The target is the basal-body rod modification protein FlgD from Pseudomonadota: MATTATSTSTNPAADIYSSLNGKSTTTTNSANSMGEAESRFLKLLTTQMKNQDPLNPLDNAQVTSQLAQISTVNGIEKLNTTLSQLIDGQAQSQALQAASLVGHGVLVAGNAFPLANGTAVAGFELEGGADKVSITIKDANGVAVRTLTMDDVDAGVHPFAWDGKNDDGTVLASGDYSFDVTATQGNDKVKVTKLQYGIVNSVAGSATGVVANLGSLGKFGMNDIKQIL

The starting binder is a nanobody, numbered sequentially along its chain: QVKLQESGGGLVQPGESLTLSCAVSVRSLSFYDMGWYRQAPGKQREMVASINLLGIPKYLDSVKGRFTVSRDNTKNTVKLQMNSLKPEDTAIYYCNAKLYRSKGSIDYWGQGTQVTVSS

Backbone model:
């Protein structure tokens, strides 16, 4: 018989199903084309930023311009939905779906707060609602340099960015800073978990699920990732 | 309650410049993505420029190179520098603040400021 499985099949319906399964090319095209364009786009941007390649300054501008036309809100919401599906334990495709995280910034538990290129990024997670949240940013000597505040904050994850300016608007030097977060609801303290920012360098499968490599911050499971930025 | 107040609109000649400013009534702007949108009569509102909480700007193609968005998280202000203005830039310009959550985002809008470029 001409079947690749060397099956002794006398069932012509199996051959018809093989012909009808020509949608394999459609499935491959759909899955690859939808993910490949975004992955290639992100890899190009990351490579040019890392290499500081002067040969492609126009390509960086084109990449930024094309991203401006794409609604990033829907893309971020889709990535967060995919993260939830991975946490819910769909085992066979978890690593492939998690590959879309590579090159993205994420929030994980921790307190690293480096200021580089005029920006530091972090977050916090509230166990309950708070009517006041206060973030105190401190230099390497523990001296407070900036206070950020927010009123009427819902439970959940809240990212924030610091522009490297103190309370007077003076630009501070790049380096390792720290932050403290306090949250209150009336007279009660609300439990706060500090979150740090890292870029996903790679993902890999393990016996316990998919693990994201955040470089010097270490390795994190999918349920350790609190938000994709 | 988050409130946004735009200023700096007006009537100008082609080729001139305007600076739009948005004052945001929040304690700290560090939690928000900011943006400028515009709506001309009979047209849909369109994004002109945005600047996310990381400070990375994005622009509509037709304004790229002419408009510059910036933010000052110490003063809770966002500005849109509009250079080389053209009659097709005539619109009401709106400031937008977006707060990201793990389960979506919240948008806040100003009342708008009119920019008119005479033809």
């Amino acid at each position: 018989m001409a079947t690749t499985a060397t099956s002794t099949s006398t069932n012509p319906a199996a051959d018809i199903y093989s012909s009808l399964n020509g949608k394999s090319t459609t499935t491959t095209n759909s899955a690859n084309s939808m993910g490949e364009a975004e992955s290639r786009f992100l890899k190009l941007l990351t490579t040019q930023m890392k290499n500081q390649d002067p040969l492609n300054p126009l390509d960086n501008a084109q990449v930024t311009s094309q991203l401006a036309q794409i609604s990033t809100v829907n893309g971020i919401e889709k990535l967060n939905t995919t993260l939830s599906q991975l946490i819910d334990g769909q085992a066979q495709s978890q690593a492939l779906q998690a590959a879309s995280l590579v090159g993205h910034g994420v929030l994980v538990a921790g307190n690293a707060f480096p200021l580089a290129n005029g920006t530091a990024v972090a977050g916090f997670e509230l166990e309950g609602g708070a009517d006041k949240v206060s973030i105190t940013i401190k230099d390497a000597n523990g001296v407070a340099v900036r206070t950020l505040t927010m009123d009427d904050v819902d439970a959940g994850v809240h990212p924030f960015a610091w522009d490297g300016k103190n309370d007077d608007g003076t630009v501070l030097a790049s380096g390792d800073y720290s932050f403290d977060v306090t949250a209150t609801q009336g007279n009660d303290k609300v439990k706060v978990t500090k979150l740090q920012y890292g870029i996903v360098n790679s993902v890999a499968g393990s016996a316990t699920g998919v693990v994201a490599n955040l470089g010097s911050l270490g390795k994190f499971g999918m349920n350790d990732i609190k938000q994709i930025l | 309650q988050v409130k946004l107040q735009e200023s700096g609109g007006g009537l100008v000649q082609p080729g001139e410049s305007l600076t739009l400013s948005c004052a945001v009534s929040v304690r700290s702007l560090s939690f928000y993505d900011m943006g400028w949108y515009r709506q001309a009569p009979g047209k849909q509102r369109e994004m002109v420029a945005s600047i996310n909480l990381l400070g990375i700007p994005k622009y509509l193609d037709s304004v790229k190179g002419r408009f510059t968005v910036s933010r000052d998280n110490t003063k809770n202000t966002v500005k849109l520098q509009m250079n080389s203005l053209k009659p097709e830039d005539t619109a009401i310009y709106y400031c937008n603040a977006k707060l990201y959550r793990s389960k979506g985002s919240i948008d806040y809008w100003g009342q708008g400021t009119q920019v008119t470029v005479s033809s």

All structures and binding effects here are model predictions, so experiments might show something different.

Problem: Round 1 puts arginine in place of both Lys58 and Tyr100 of the binder. Lys58, in CDR2, has no stable target contact, while Tyr100, in CDR3, grazes target Pro159 and Gln227. Does this pair reduce affinity?

Solution: No, predicted affinity increases greatly, and this variant becomes the reference, the design that later changes build on. Arg58 has no stable partner, and Arg100 brushes target His158, Pro159, Ile228 and Leu229. These light contacts do not explain the gain, and the round cannot separate the two changes.

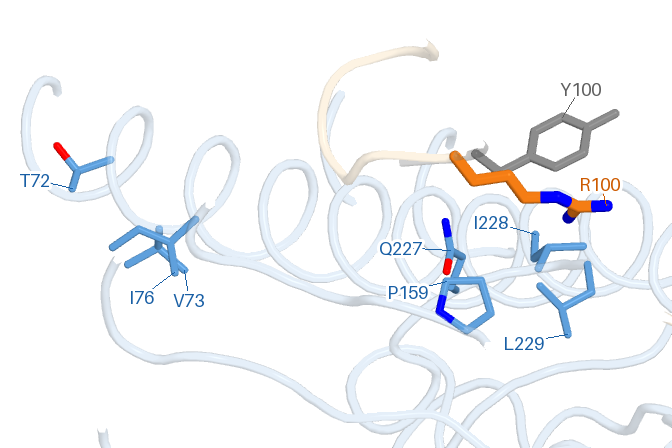
Arginine (orange) in place of binder Tyr100 (gray), with target residues including Pro159, Gln227 and Leu229 in blue. Dashes in these pictures mark polar contacts in a single prediction; only those that persist from model to model count as bonds in the text.

Problem: Binder Ser30, in CDR1, rests against target Leu148 and hydrogen-bonds to the backbone of target Ala161 through both backbone and side chain. Is tryptophan in its place harmful or helpful?

Solution: Very harmful, the prediction suggests, so Ser30 stays. The variant cannot be placed reliably on the target. Probably the bulky ring does not fit where the two backbones meet.

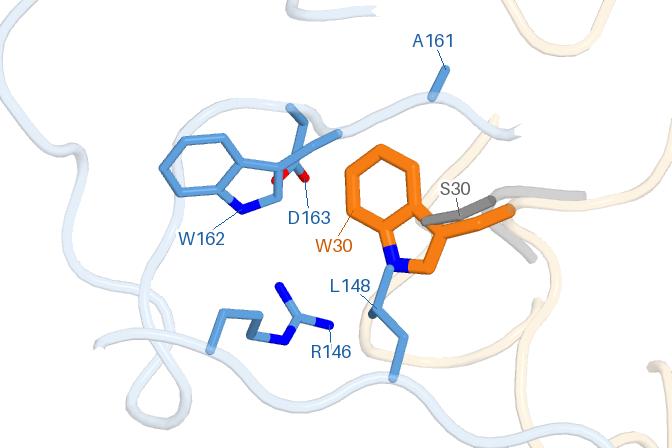
Tryptophan in place of binder Ser30, with target Leu148, Ala161 and Trp162.

Problem: Round 3 puts asparagine in place of the same Ser30, beside target Leu148 and Ala161. Is this variant an improvement over the reference?

Solution: Yes, a predicted improvement, and it becomes the reference. Asn30 keeps serine's contacts, while binder Asp72 no longer lies close to target Asp163. Relief of that repulsion between negative charges may contribute.

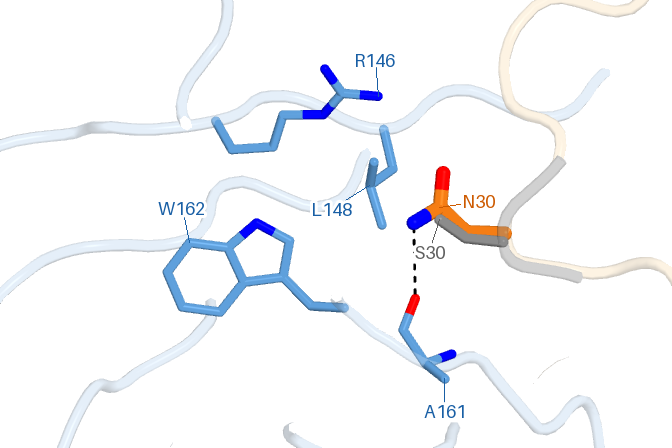
Asparagine in place of binder Ser30, with target Arg146, Leu148 and Ala161.

Problem: Binder Arg100 now lightly touches target Pro159 and Leu229. If the reference acquires tryptophan in its place, which direction does binding move?

Solution: Downward, by prediction, so Arg100 remains. Trp100 only skims target Gln227. A flexible, positively charged side chain may suit this spot better than a rigid ring, though such faint contacts offer little evidence.

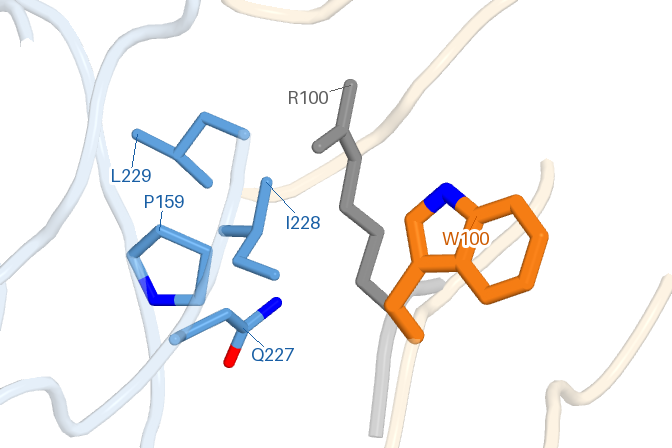
Tryptophan in place of binder Arg100, with target Pro159, Gln227 and Leu229.

Problem: Binder Leu54, in CDR2, leans on target Val121. Would you expect alanine in its place to loosen the binder's hold?

Solution: No, the modelled hold tightens, and Ala54 joins the reference. The binder shifts, trading the Val121 contact for a hydrogen bond from the Ala54 backbone to target Thr119. The smaller side chain plausibly lets the loop approach more closely.

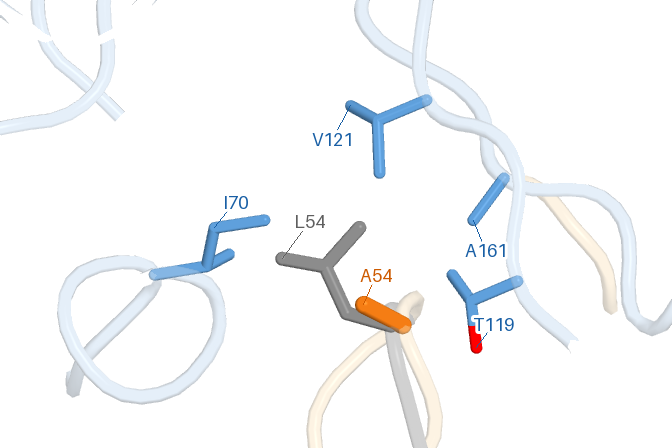
Alanine in place of binder Leu54, with the old binder overlaid on the new pose beside target Thr119 and Val121.

Problem: Round 6 puts glycine in place of Asn52, a CDR2 residue lying against target Ile70, and serine in place of Gly104, a CDR3 residue grazing target Val73 and Glu77. Is the pair positive, negative or null for affinity?

Solution: Negative, as computed, and neither is kept. Neither new residue holds a stable target contact. Losing the packing against Ile70 could be responsible, as could losing glycine's flexibility in CDR3.

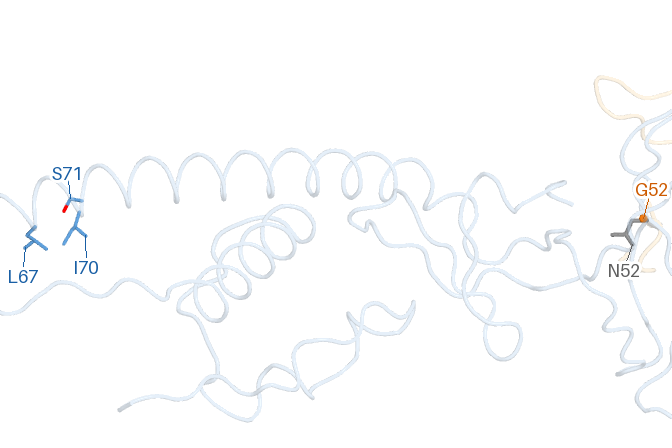
Glycine in place of binder Asn52, with target Leu67, Ile70 and Ser71.

Problem: In the current reference, binder Arg100 hydrogen-bonds to the backbone of target Ser71 and lies against target Pro159. Does phenylalanine in its place reduce affinity?

Solution: Yes, predicted affinity decreases, and the reference stands. The binder moves, leaving Phe100 just brushing target His158. Phenylalanine's side chain cannot donate the hydrogen bond, which likely accounts for part of the loss.

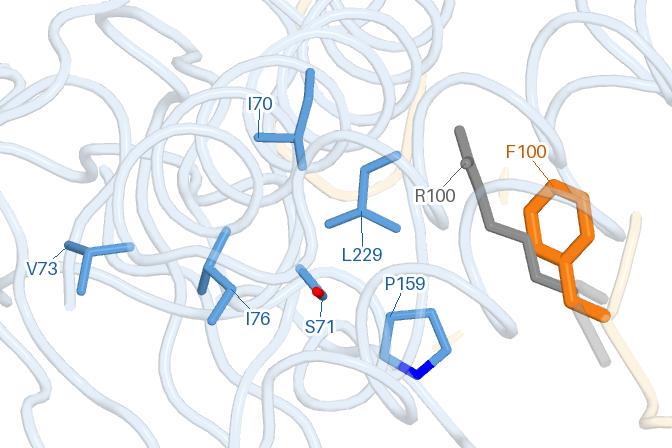
Phenylalanine in place of binder Arg100, with target Ser71, Val73 and Pro159.

Problem: Round 8 puts tyrosine in place of Ser28 and alanine in place of Asn30. Both old CDR1 residues touch target Leu148, and they hydrogen-bond to the target backbone at Thr149 and Ala161, respectively. Is the pair harmful or helpful?

Solution: Harmful, the model indicates, so both are dropped. Tyr28 keeps serine's contacts and adds packing against Thr149. Ala30 retains the backbone pairing but loses the side-chain bond and the Leu148 contact. As the binder shifts, its Arg27 and Leu53 lose some packing. These losses may outweigh gains such as a hydrogen bond from binder Thr74 to target Asp163.

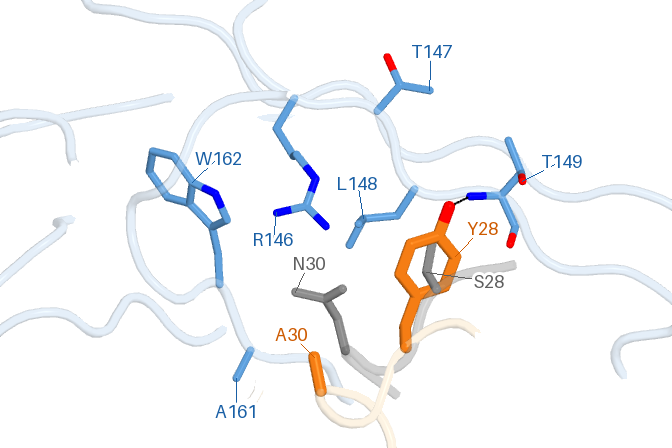
Tyrosine and alanine in place of binder Ser28 and Asn30, with target Leu148, Thr149 and Ala161.

Problem: Round 9 puts proline in place of Asp33 in CDR1 and glycine in place of Ile56 in CDR2. Neither old residue consistently touches the target. Does this variant improve on the reference?

Solution: No, it is a predicted step backward and is set aside. The new residues also lack stable contacts, but the binder shifts, separating its Leu53 from target Ala161, Ala54 from target Thr119 and Arg100 from target Pro159. Proline restricts a backbone and glycine frees it, so either could reshape the loops.

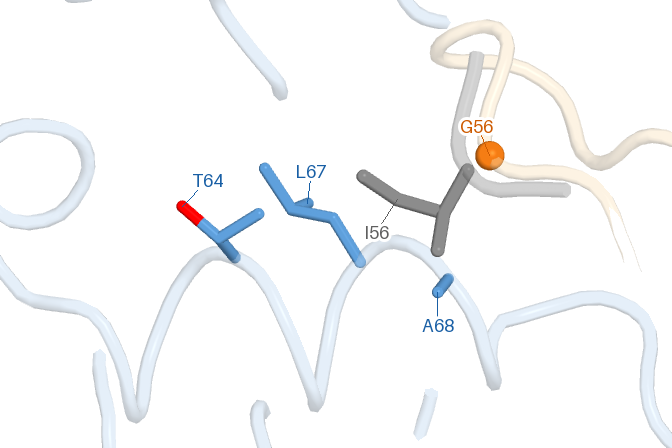
Glycine in place of binder Ile56, with target Thr64, Leu67 and Ala68.

Problem: Binder Asn30 engages target Leu148 and Ala161, while Arg101, in CDR3, forms a salt bridge with target Asp154. With isoleucine in place of Asn30 and valine in place of Arg101, which way would binding move?

Solution: Sharply downward, by prediction, so the reference is unchanged. No reliable bound arrangement emerges. Branched, nonpolar isoleucine may crowd the backbone pairing, and valine cannot form the salt bridge, but their shares of the loss are unknown.

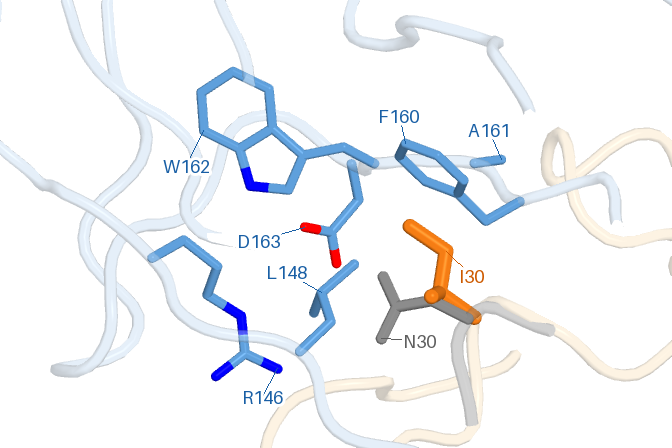
Isoleucine in place of binder Asn30, overlaid on the earlier pose beside target Leu148, Phe160 and Ala161.

Problem: Round 11 puts leucine in place of binder Ala54, which bonds to target Thr119, and tyrosine in place of binder Arg100, which meets target Ser71 and Pro159. Would you expect the hold to loosen?

Solution: Yes, the modelled hold loosens greatly, and neither reversion is kept. Leu54 regains target Val121 at the expense of the Thr119 bond, and Tyr100 has no lasting contact. The shifted binder also loses the bond from its Ser102 to target Val157. Rounds 4, 5 and 7 suggest that both changes contribute.

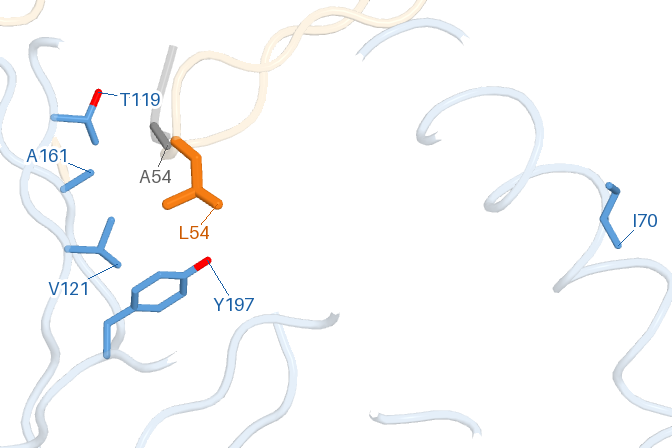
Leucine in place of binder Ala54, with target Thr119, Val121 and Ala161.

Problem: Round 12 puts serine in place of binder Asn30, beside target Leu148 and Ala161, and threonine in place of binder Phe31, which nestles among target Ile135, Leu148, Met150 and Phe160. Is this positive, negative or null for affinity?

Solution: Strongly negative, as computed, so the reference stays. Ser30 keeps the Ala161 bonds but loses Leu148, and Thr31 reaches only Met150 and Phe160. The binder shifts, and its Leu99 leaves Met150. Threonine is probably too small and polar for this hydrophobic patch, although round 3 suggests serine also costs something.

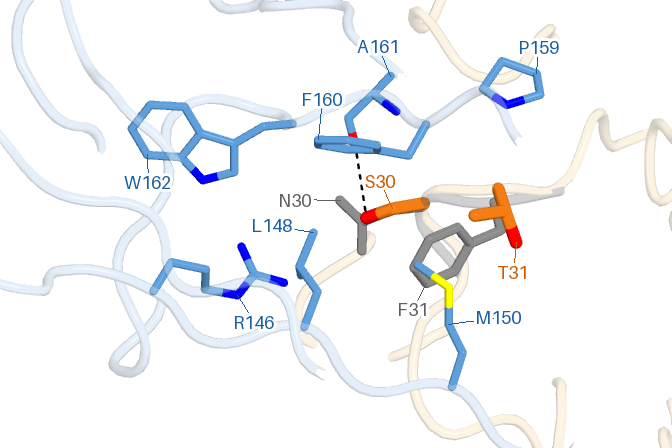
Serine and threonine in place of binder Asn30 and Phe31, with target Leu148, Met150 and Phe160.

Problem: Binder Arg58 now skims target Gln69 and Ser71. Does leucine in its place reduce affinity?

Solution: No, predicted affinity stays about level, and the reference keeps Arg58. The binder shifts, and Leu58 finds no stable partner. This tolerance hints that position 100 matters more in round 1.

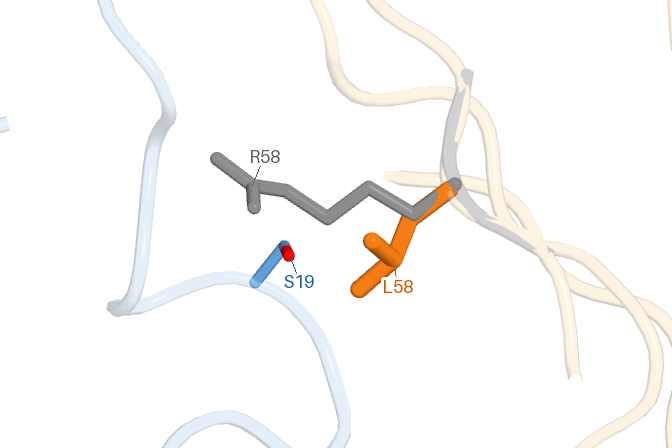
Leucine in place of binder Arg58, with the old binder overlaid on the new pose and target Ser19 shown.

Problem: Round 14 puts leucine in place of binder Phe31, which contacts target Ile135, Leu148, Met150 and Phe160, and valine in place of binder Ile56, which has no regular partner. Is the pair harmful or helpful?

Solution: Harmful, the prediction says, and neither is kept. Leu31 retains Met150 and Phe160 and reaches target Phe124, but loses Ile135 and Leu148. The binder shifts, and its Leu99 again leaves Met150. Leucine may cover the patch less well than an aromatic ring, though Val56 could also contribute.

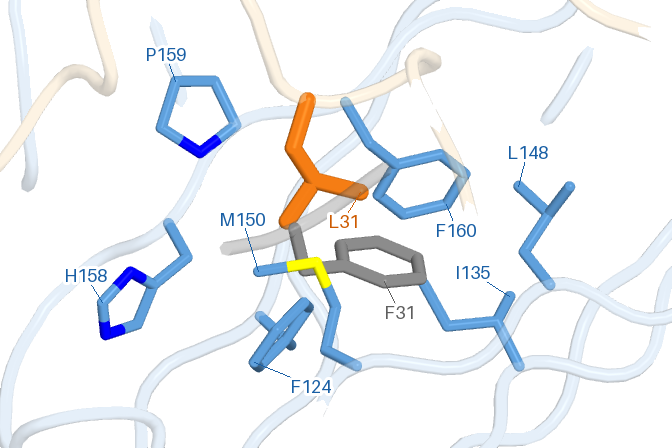
Leucine in place of binder Phe31, with target Phe124, Ile135, Met150 and Phe160.

The best design carries Asn30, Ala54, Arg58 and Arg100 and is predicted to bind far better than the start: QVKLQESGGGLVQPGESLTLSCAVSVRSLNFYDMGWYRQAPGKQREMVASINLAGIPRYLDSVKGRFTVSRDNTKNTVKLQMNSLKPEDTAIYYCNAKLRRSKGSIDYWGQGTQVTVSS

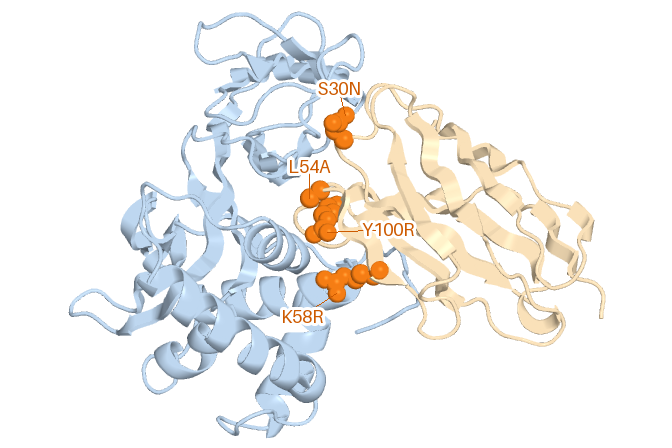
The final complex, with the target pale blue, the binder pale orange and side chains that differ from the start as orange spheres.

The predictions favor a binder whose CDR1 fits closely against FlgD's strands. Phe31 covers the hydrophobic patch around target Met150 and Phe160, while compact, polar Asn30 bonds to the backbone of target Ala161. In CDR2, a small residue at 54 appears to allow a backbone bond to target Thr119, with binder Asn52 and Leu53 against target Ile70. In CDR3, arginine is favored at 100, reaching target Ser71 and Pro159. Binder Arg27 and Arg101 pair with target Asp151 and Asp154, though neither is tested alone, and binder position 58 seems tolerant.

The predictions disfavor tryptophan at binder position 30, leucine at 54 and aromatic rings at 100. Paired changes also caution against shrinking Phe31 or introducing proline or glycine into CDR1 and CDR2, even at positions with no stable target contact.